# Tuning a minibinder against a ketosteroid isomerase-related protein

A tryptophan near the C terminus marked this site on the target, a ketosteroid isomerase-related protein from Pseudomonadota. Together with an adjacent isoleucine and the leucines and methionine of a nearby helix, it formed a greasy patch rimmed by charged residues. All structures and outcomes here were computed, and none was checked by experiment.

Target sequence: MSTEANVAVARQFYDCFSAGDLEGVMATMSEDARFRVPGKPDEFGSAGWYDKAKIRRLFELMISRLKNGLRMEVLSVLADGDRVALEVASDGELENGRRYNNEYFVLFTIANGKIKEVREYNDTLHAYKTWIED

Starting minibinder, 68 residues: NKAKEILIELLEEFRDEFEDEVDEVIELLEEDDDISDNLVFDLYIRLMDSEPGDQKAVLDDIKRRLRQ

Structure prediction before any mutation:
Amino acid sequence: MSTEANVAVARQFYDCFSAGDLEGVMATMSEDARFRVPGKPDEFGSAGWYDKAKIRRLFELMISRLKNGLRMEVLSVLADGDRVALEVASDGELENGRRYNNEYFVLFTIANGKIKEVREYNDTLHAYKTWIED
Amino acid sequence: NKAKEILIELLEEFRDEFEDEVDEVIELLEEDDDISDNLVFDLYIRLMDSEPGDQKAVLDDIKRRLRQ
Repeated sequence: MSTEANVAVARQFYDCFSAGDLEGVMATMSEDARFRVPGKPDEFGSAGWYDKAKIRRLFELMISRLKNGLRMEVLSVLADGDRVALEVASDGELENGRRYNNEYFVLFTIANGKIKEVREYNDTLHAYKTWIED
Repeated sequence: NKAKEILIELLEEFRDEFEDEVDEVIELLEEDDDISDNLVFDLYIRLMDSEPGDQKAVLDDIKRRLRQ
């Protein structure tokens, strides 16, 4: 597939996420997809590699805690072949009143029109203070 | 509130093998209105990410954390 088509797949992931369309998000991913949540597990318990079923559960839990979803804005794109890197900003409010407005750099590997691998990098301190820390 | 319900739904998936452990965790969750959504989120992730050989130990740890 073309680099342009691969970029479109990666953008669709975030477009669906912003729309609150979890089924759409999951449809962009291949059945054997892996998703890396950044951080060190002994410092940030959510960190690590998730298969498609597990990352779906994480997304569902996150959505359940958000008042009006989580907007994901793609700020810039770098792409070469089957690799797509997106700079992303998020913005949302949790039911407990905390604001989650993280910054990400995310590397997608696309195969056969589907996301096969995601390596997410973000501000893990902000993620921890928003989602985990009391 | 919604996060607690989602955790209870996940716990129900473990009931067939760990009935006593699941019942005790659900009771602790239902008895304590002060449990933070952040704690519930962390417990959910830990249980969801558990391996079959470790699940009883994870449930026992969840009970300890819910008791303080």

The binder met the site mainly through helix 3, with help from helix 1. Each mutant was made from, and compared with, the best design up to that point, which I call the working design. Substitutions always refer to the binder.

## 1. Leu43Ser

Leu43, in helix 3, had no steady contact with the target. Predicted affinity for the Leu43Ser mutant stayed about the same, and it was not kept. Serine found no partner either, which probably explains why the change mattered so little.

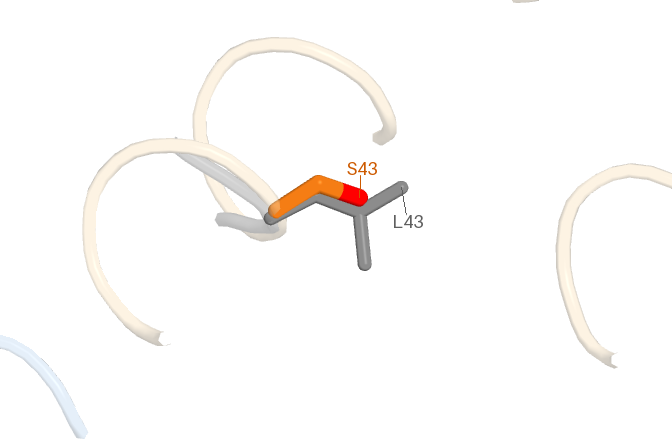
Leu43Ser, with the old side chain gray and the new one orange; target residues, blue in other close-ups, were too distant to draw. Dashes in these pictures mark polar contacts in a single prediction; some don't hold up in repeat predictions, and the text doesn't count them.

## 2. Ala3Leu/Glu13Trp/Ser36Ala/Phe41Leu

In helix 1, Ala3 grazed target Leu61, Ser64 and Arg65, and Glu13 formed a salt bridge with target Arg57. Loop residue Ser36 hydrogen-bonded to target Asp134, while Phe41 in helix 3 lay against target Leu58, Leu61, Met62, Arg65, Trp131 and Ile132.

Scoring this mutant suggested poorer binding, and it was dropped. It could not be placed on the target with confidence. Shrinking the central phenylalanine may have hurt, but no single substitution can be blamed.

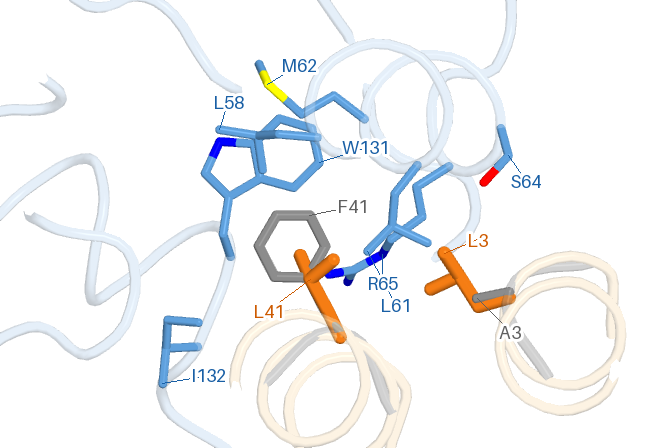
Phe41Leu and Ala3Leu laid onto the earlier pose, with target Leu58, Leu61, Met62, Ser64, Arg65, Trp131 and Ile132.

## 3. Ile6Leu

Ile6, in helix 1, rested on target Leu61. The computed affinity of Ile6Leu came out far ahead, and this mutant became the working design. Leucine kept that contact and also reached target Glu60. Since the two side chains are isomers, the gain probably came from shape: leucine branches one carbon farther from the backbone and also suits a helix better.

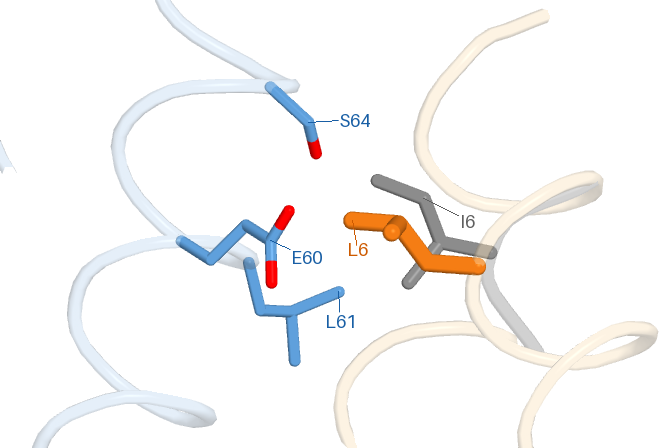
Ile6Leu beside target Glu60, Leu61 and Ser64.

## 4. Asp49Gln

Asp49, in helix 3, only brushed target Lys54. With Asp49Gln applied, predicted binding was enhanced, and the substitution was carried forward. Glutamine hydrogen-bonded to the backbone of target Trp49 and to target Lys54, and leaned on target Tyr50. Its extra length likely helped, as did an amide that can donate hydrogen bonds where a carboxylate only accepts them.

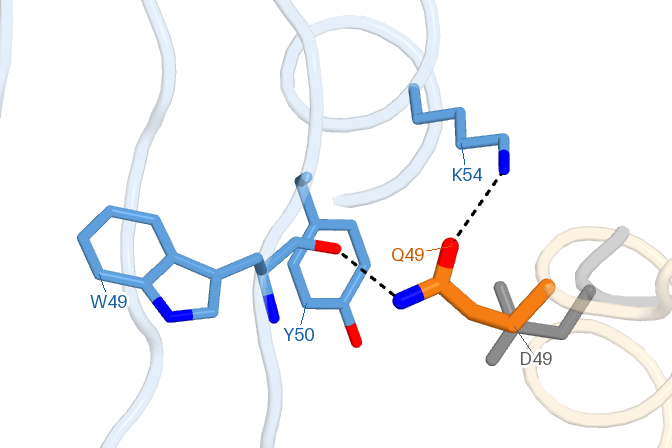
Asp49Gln with target Trp49, Tyr50 and Lys54.

## 5. Met48Ile

Met48, in helix 3, lay across target Tyr50, Lys54 and Arg57. Met48Ile amounted to a downgrade in predicted binding and was discarded. Isoleucine still touched target Tyr50 and Arg57 but lost Lys54, and binder Gln49 lost its hydrogen bond to that same lysine. A stiff, beta-branched side chain may have fitted poorly among these long charged residues.

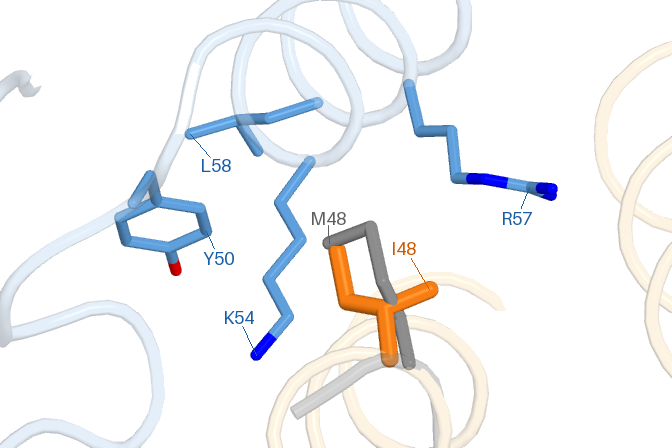
Met48Ile among target Tyr50, Lys54, Arg57 and Leu58.

## 6. Leu6Ile

Leu6 touched target Glu60 and Leu61, and Leu6Ile restored the original helix 1 residue. Predicted affinity went down, so leucine stayed. Isoleucine again reached only target Leu61, supporting the idea that the position of the branch mattered, with or without binder Gln49.

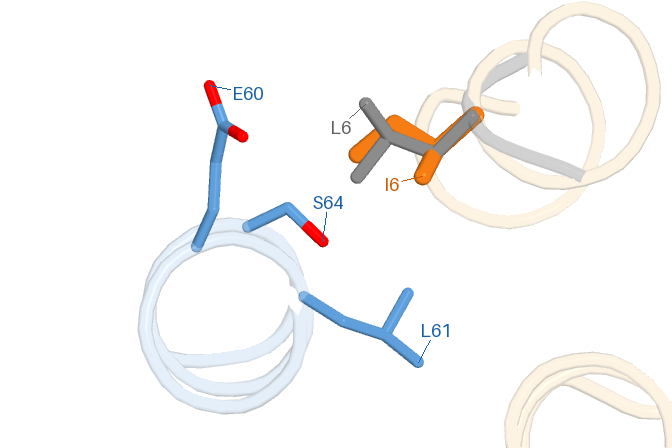
Leu6Ile beside target Glu60, Leu61 and Ser64.

## 7. Glu13Met

Glu13, in helix 1, was salt-bridged to target Arg57. Scoring Glu13Met suggested essentially unchanged binding, and glutamate was retained. Methionine lay against the arginine, and binder Tyr44 gained a hydrogen bond to it, while binder Gln49 lost its bond to target Lys54. Either the new contacts compensated or the salt bridge was worth little.

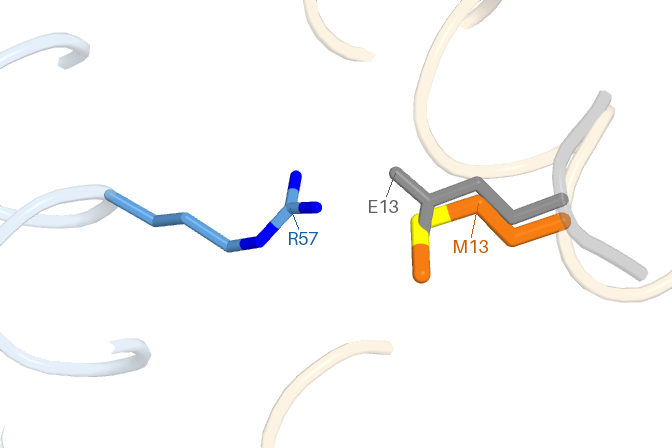
Glu13Met next to target Arg57.

## 8. Ile45Thr

Ile45, in helix 3, sat against target Ser46 and Leu58. The modelled affinity of Ile45Thr came out roughly even with the working design, which was left as it was.

Threonine gave up target Leu58 but hydrogen-bonded to Ser46. The binder's Asp37 backbone and Tyr44 gained hydrogen bonds to target Arg65 and Arg57, respectively, while some packing on those arginines and the bond from Gln49 to target Lys54 disappeared. Gains and losses plausibly cancelled.

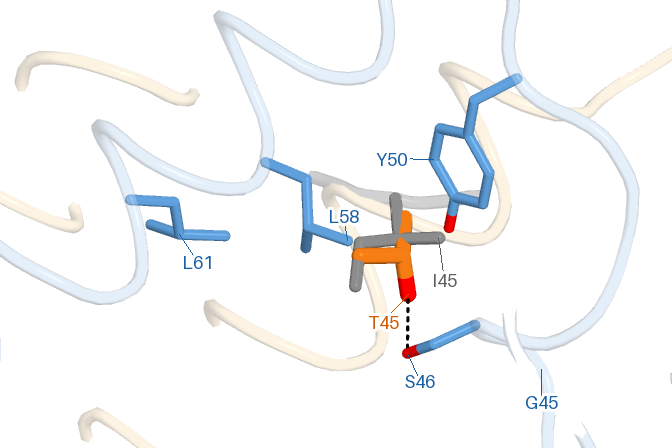
Ile45Thr with target Gly45, Ser46, Tyr50, Leu58 and Leu61.

## 9. Lys2Arg

Lys2, in helix 1, touched target Ser64. With Lys2Arg applied, binding was predicted to hold about steady, and lysine stayed. Arginine kept the contact and added a salt bridge to target Glu60, while binder Ala3 slipped off target Arg65. Ion pairs at an interface edge compete with water, which may be why this one brought no clear gain.

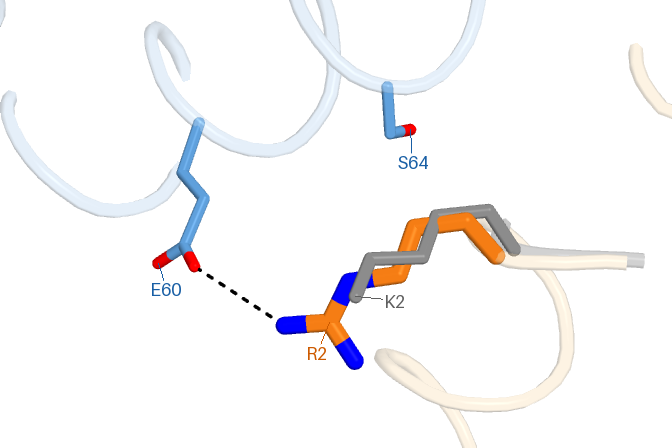
Lys2Arg near target Glu60 and Ser64.

## 10. Ala3Pro/Glu19Pro/Phe41Met/Met48Asn

Ala3 in helix 1 touched target Arg65, and Glu19 in helix 2 had no lasting target contact. In helix 3, Phe41 covered target Leu61, Met62, Arg65, Trp131 and Ile132, and Met48 met target Tyr50, Lys54 and Arg57. The combination counted as an upgrade to predicted binding and became the working design.

Pro3 added target Leu61, Pro19 remained off the interface, and Met41 kept all of the phenylalanine's partners except Met62. Asn48 left target Tyr50 but hydrogen-bonded to Arg57 and the Lys54 backbone while packing against both. Binder Leu10 also reached target Arg57, and Gln49 lost its bond to target Lys54.

Proline is often tolerated in a helix's first turn, and asparagine seems suited to a polar rim, but none of these substitutions was tested alone.

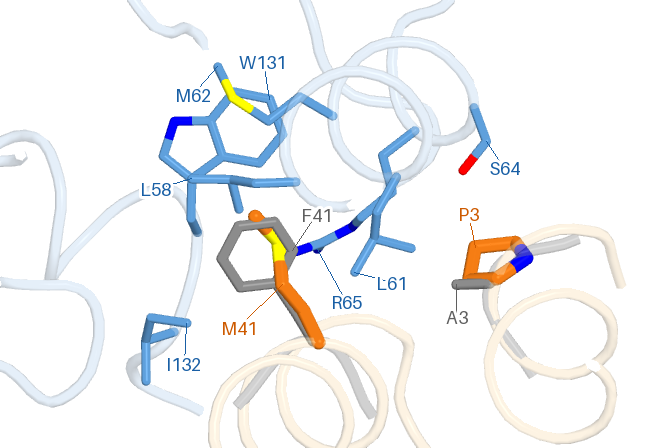
Phe41Met and Ala3Pro with target Leu58, Leu61, Met62, Ser64, Arg65, Trp131 and Ile132.

## 11. Leu39Val

Leu39, in helix 3, made only glancing contact with target Asp134. Predicted affinity for Leu39Val hardly moved, and it was not adopted. Valine did settle against the aspartate, but a hydrocarbon beside a carboxylate probably offered little.

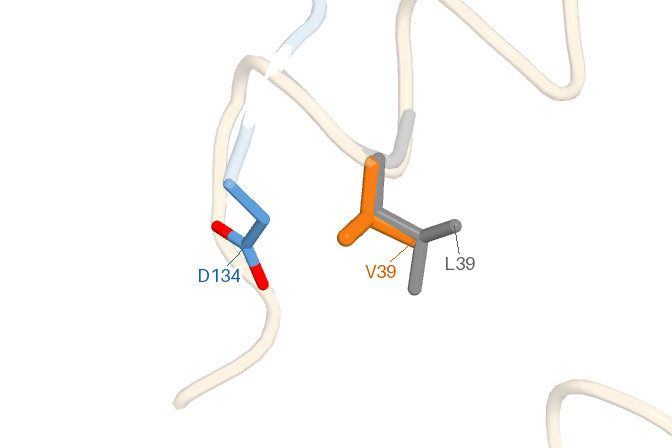
Leu39Val next to target Asp134.

## 12. Pro3Gln/Leu6Asn/Asp42Trp/Asn48Lys

In helix 1, Pro3 touched target Leu61 and Arg65, and Leu6 touched target Glu60 and Leu61. In helix 3, Asp42 rested on target Ile132, and Asn48 bonded to target Lys54 and Arg57. Scoring this mutant suggested far poorer binding, and it was rejected.

No reliable arrangement of the complex emerged, so there were no contacts to explain the loss. Polar groups against target Leu61, a bulky tryptophan by Ile132 and a lysine facing positive charges were all plausible causes.

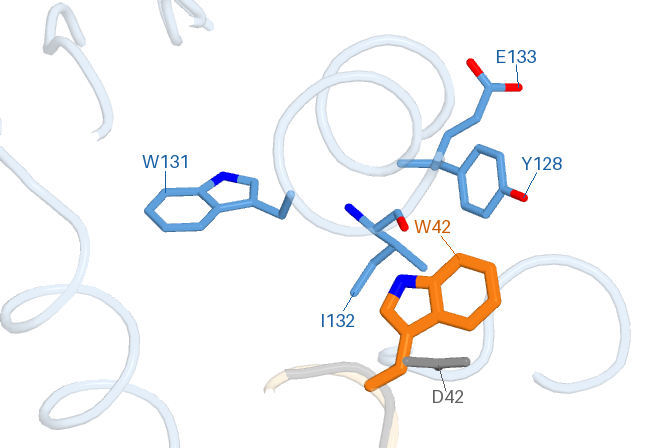
Asp42Trp laid onto the earlier pose, with target Tyr128, Trp131, Ile132 and Glu133.

## 13. Leu10Ile/Asn38Val/Met41Phe/Asp42Gln

Leu10 in helix 1 touched target Arg57. In helix 3, Asn38 hydrogen-bonded to target Arg65, Asn96 and the Glu133 backbone while lying on Trp131 and Ile132. Met41 occupied the greasy patch, and Asp42 touched target Ile132. This mutant's computed affinity came out behind the working design, so it was set aside.

Val38 touched only target Asp134. Ile10 kept target Arg57, Phe41 regained target Met62, and Gln42 bonded to the backbone of target Ile132. Binder Pro3 traded target Leu61 for Ser64, and binder Ser36 and Gln49 lost their hydrogen bonds. Losing the asparagine's polar network seems the likeliest cause, though it was not isolated.

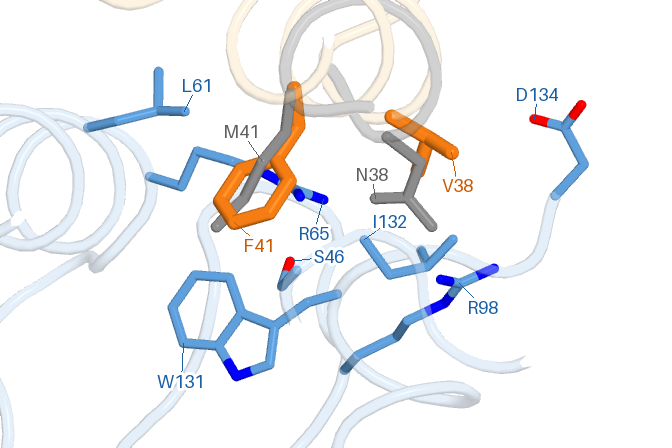
Met41Phe and Asn38Val with target Ser46, Leu61, Arg65, Arg98, Trp131, Ile132 and Asp134.

## 14. Asp37Glu

Asp37, early in helix 3, lay against target Arg65. With Asp37Glu applied, modelled binding was more or less maintained, and aspartate stayed. The longer side chain added a salt bridge to that arginine, perhaps offset by the cost of ordering a flexible glutamate.

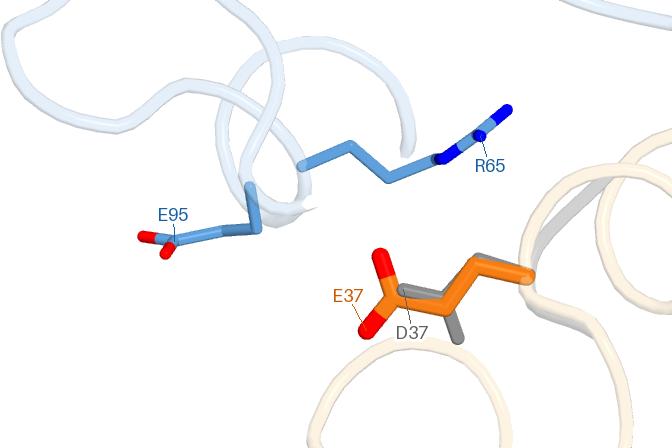
Asp37Glu near target Arg65 and Glu95.

## 15. Asn48Asp

Asn48, in helix 3, hydrogen-bonded to target Arg57 and the Lys54 backbone. Asn48Asp was close to neutral for predicted binding and was not kept.

Aspartate lost target Lys54 and formed a salt bridge with Arg57, as binder Leu10 and Glu13 lost their interactions with that arginine. Binder Met41 gained target Met62, and Pro3 lost target Leu61. The arginine apparently just exchanged partners.

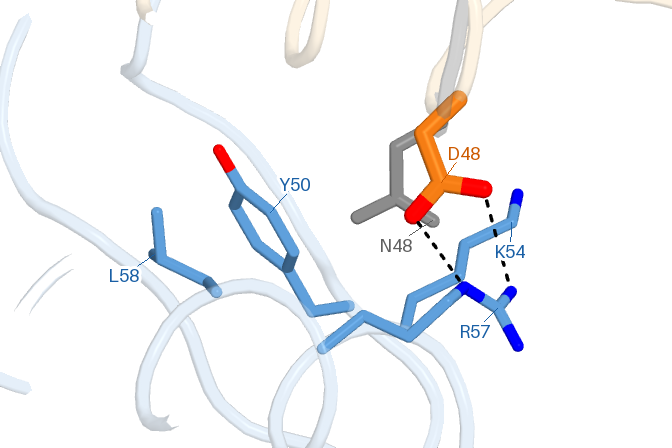
Asn48Asp among target Tyr50, Lys54, Arg57 and Leu58.

## 16. Pro3Tyr

Pro3, in helix 1, nestled against target Leu61 and Arg65. Predicted affinity for Pro3Tyr fell, and proline remained.

Tyrosine touched target Ser64 and Arg65 but not Leu61, and binder Leu6 lost target Glu60. Binder Lys2 exchanged its packing for polar bonds to target Ser64 and Glu95, and Asn38 replaced Ser36 as the partner of target Asp134. The large ring probably nudged helix 1 out of its close fit.

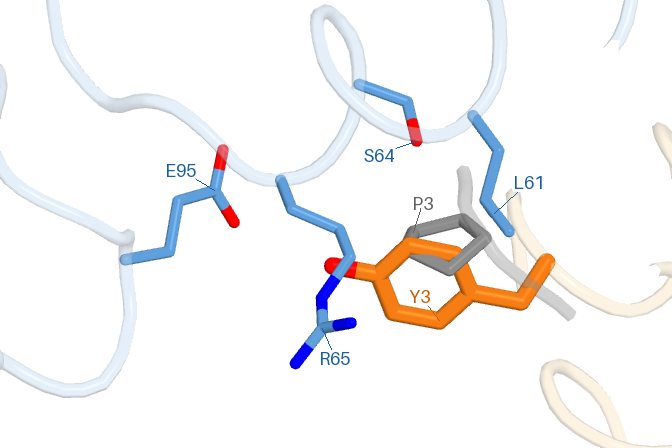
Pro3Tyr with target Leu61, Ser64, Arg65 and Glu95.

## 17. Ser36Lys

Ser36, in the loop before helix 3, hydrogen-bonded to target Asp134. Scoring Ser36Lys suggested much the same binding, so serine stayed. Lysine formed a salt bridge with that aspartate, and binder Asn38 gained a bond to the backbone of target Trp131. One polar link seemingly served as well as another.

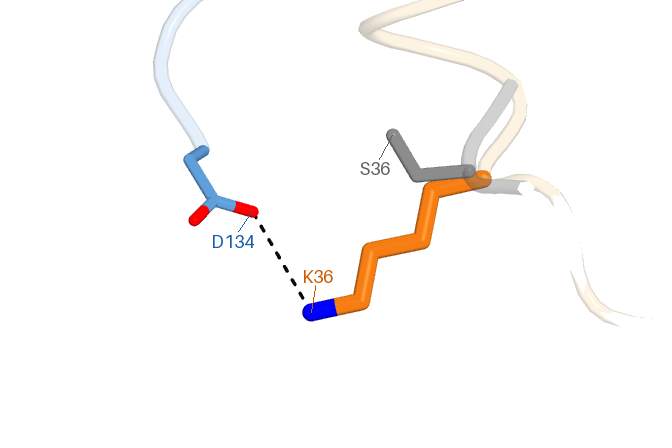
Ser36Lys next to target Asp134.

## 18. Glu13Tyr

Glu13, in helix 1, still paired with target Arg57. The predicted affinity of Glu13Tyr came out about level with the working design, and it was not adopted. Tyrosine made no stable target contact, suggesting that the salt bridge had contributed little.

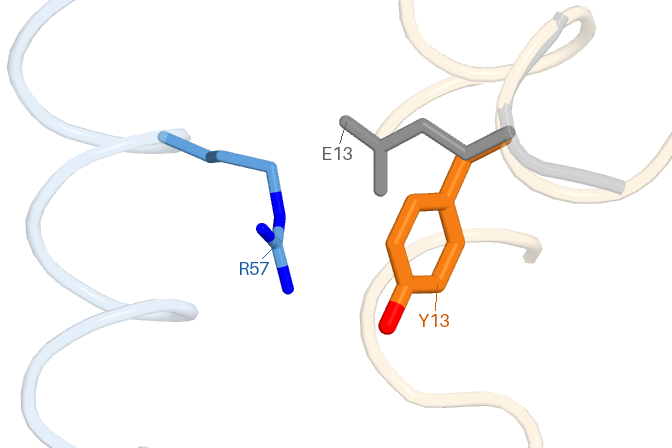
Glu13Tyr near target Arg57.

## What this target wants from a binder

The best design overall carried Ala3Pro/Ile6Leu/Glu19Pro/Phe41Met/Met48Asn/Asp49Gln. Its predicted binding was far better than the starting design's, and its interface was modelled with confidence.

Final sequence: NKPKELLIELLEEFRDEFPDEVDEVIELLEEDDDISDNLVMDLYIRLNQSEPGDQKAVLDDIKRRLRQ

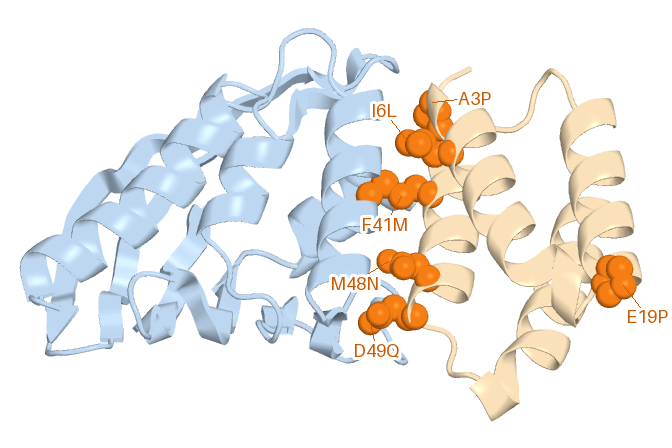
The final complex, with the target pale blue, the binder pale orange and the side chains that differ from the start as orange spheres.

The predictions favored a close nonpolar fit around target Leu61. The firmest evidence was for leucine over isoleucine at binder position 6, with compact proline preferred to tyrosine at position 3. At position 41, methionine or phenylalanine spanned the patch from target Leu61 to Trp131 and Ile132, with binder Tyr44 and Ile45 packed alongside.

Around that core, the predictions favored amides that could reach the target's backbone. Binder Gln49 helped on its own, whereas the cases for Asn38 and Asn48 rested on combined substitutions, and aspartate did about as well at 48. Salt bridges added or removed at binder positions 2, 13, 36 and 37 made little computed difference.

The modelling argued against isoleucine at 6 or 48 and a bulky ring at 3. More tentatively, it also argued against losing the hydrogen bonds of Asn38, putting polar side chains against target Leu61, or facing target Lys54 and Arg57 with another positive charge.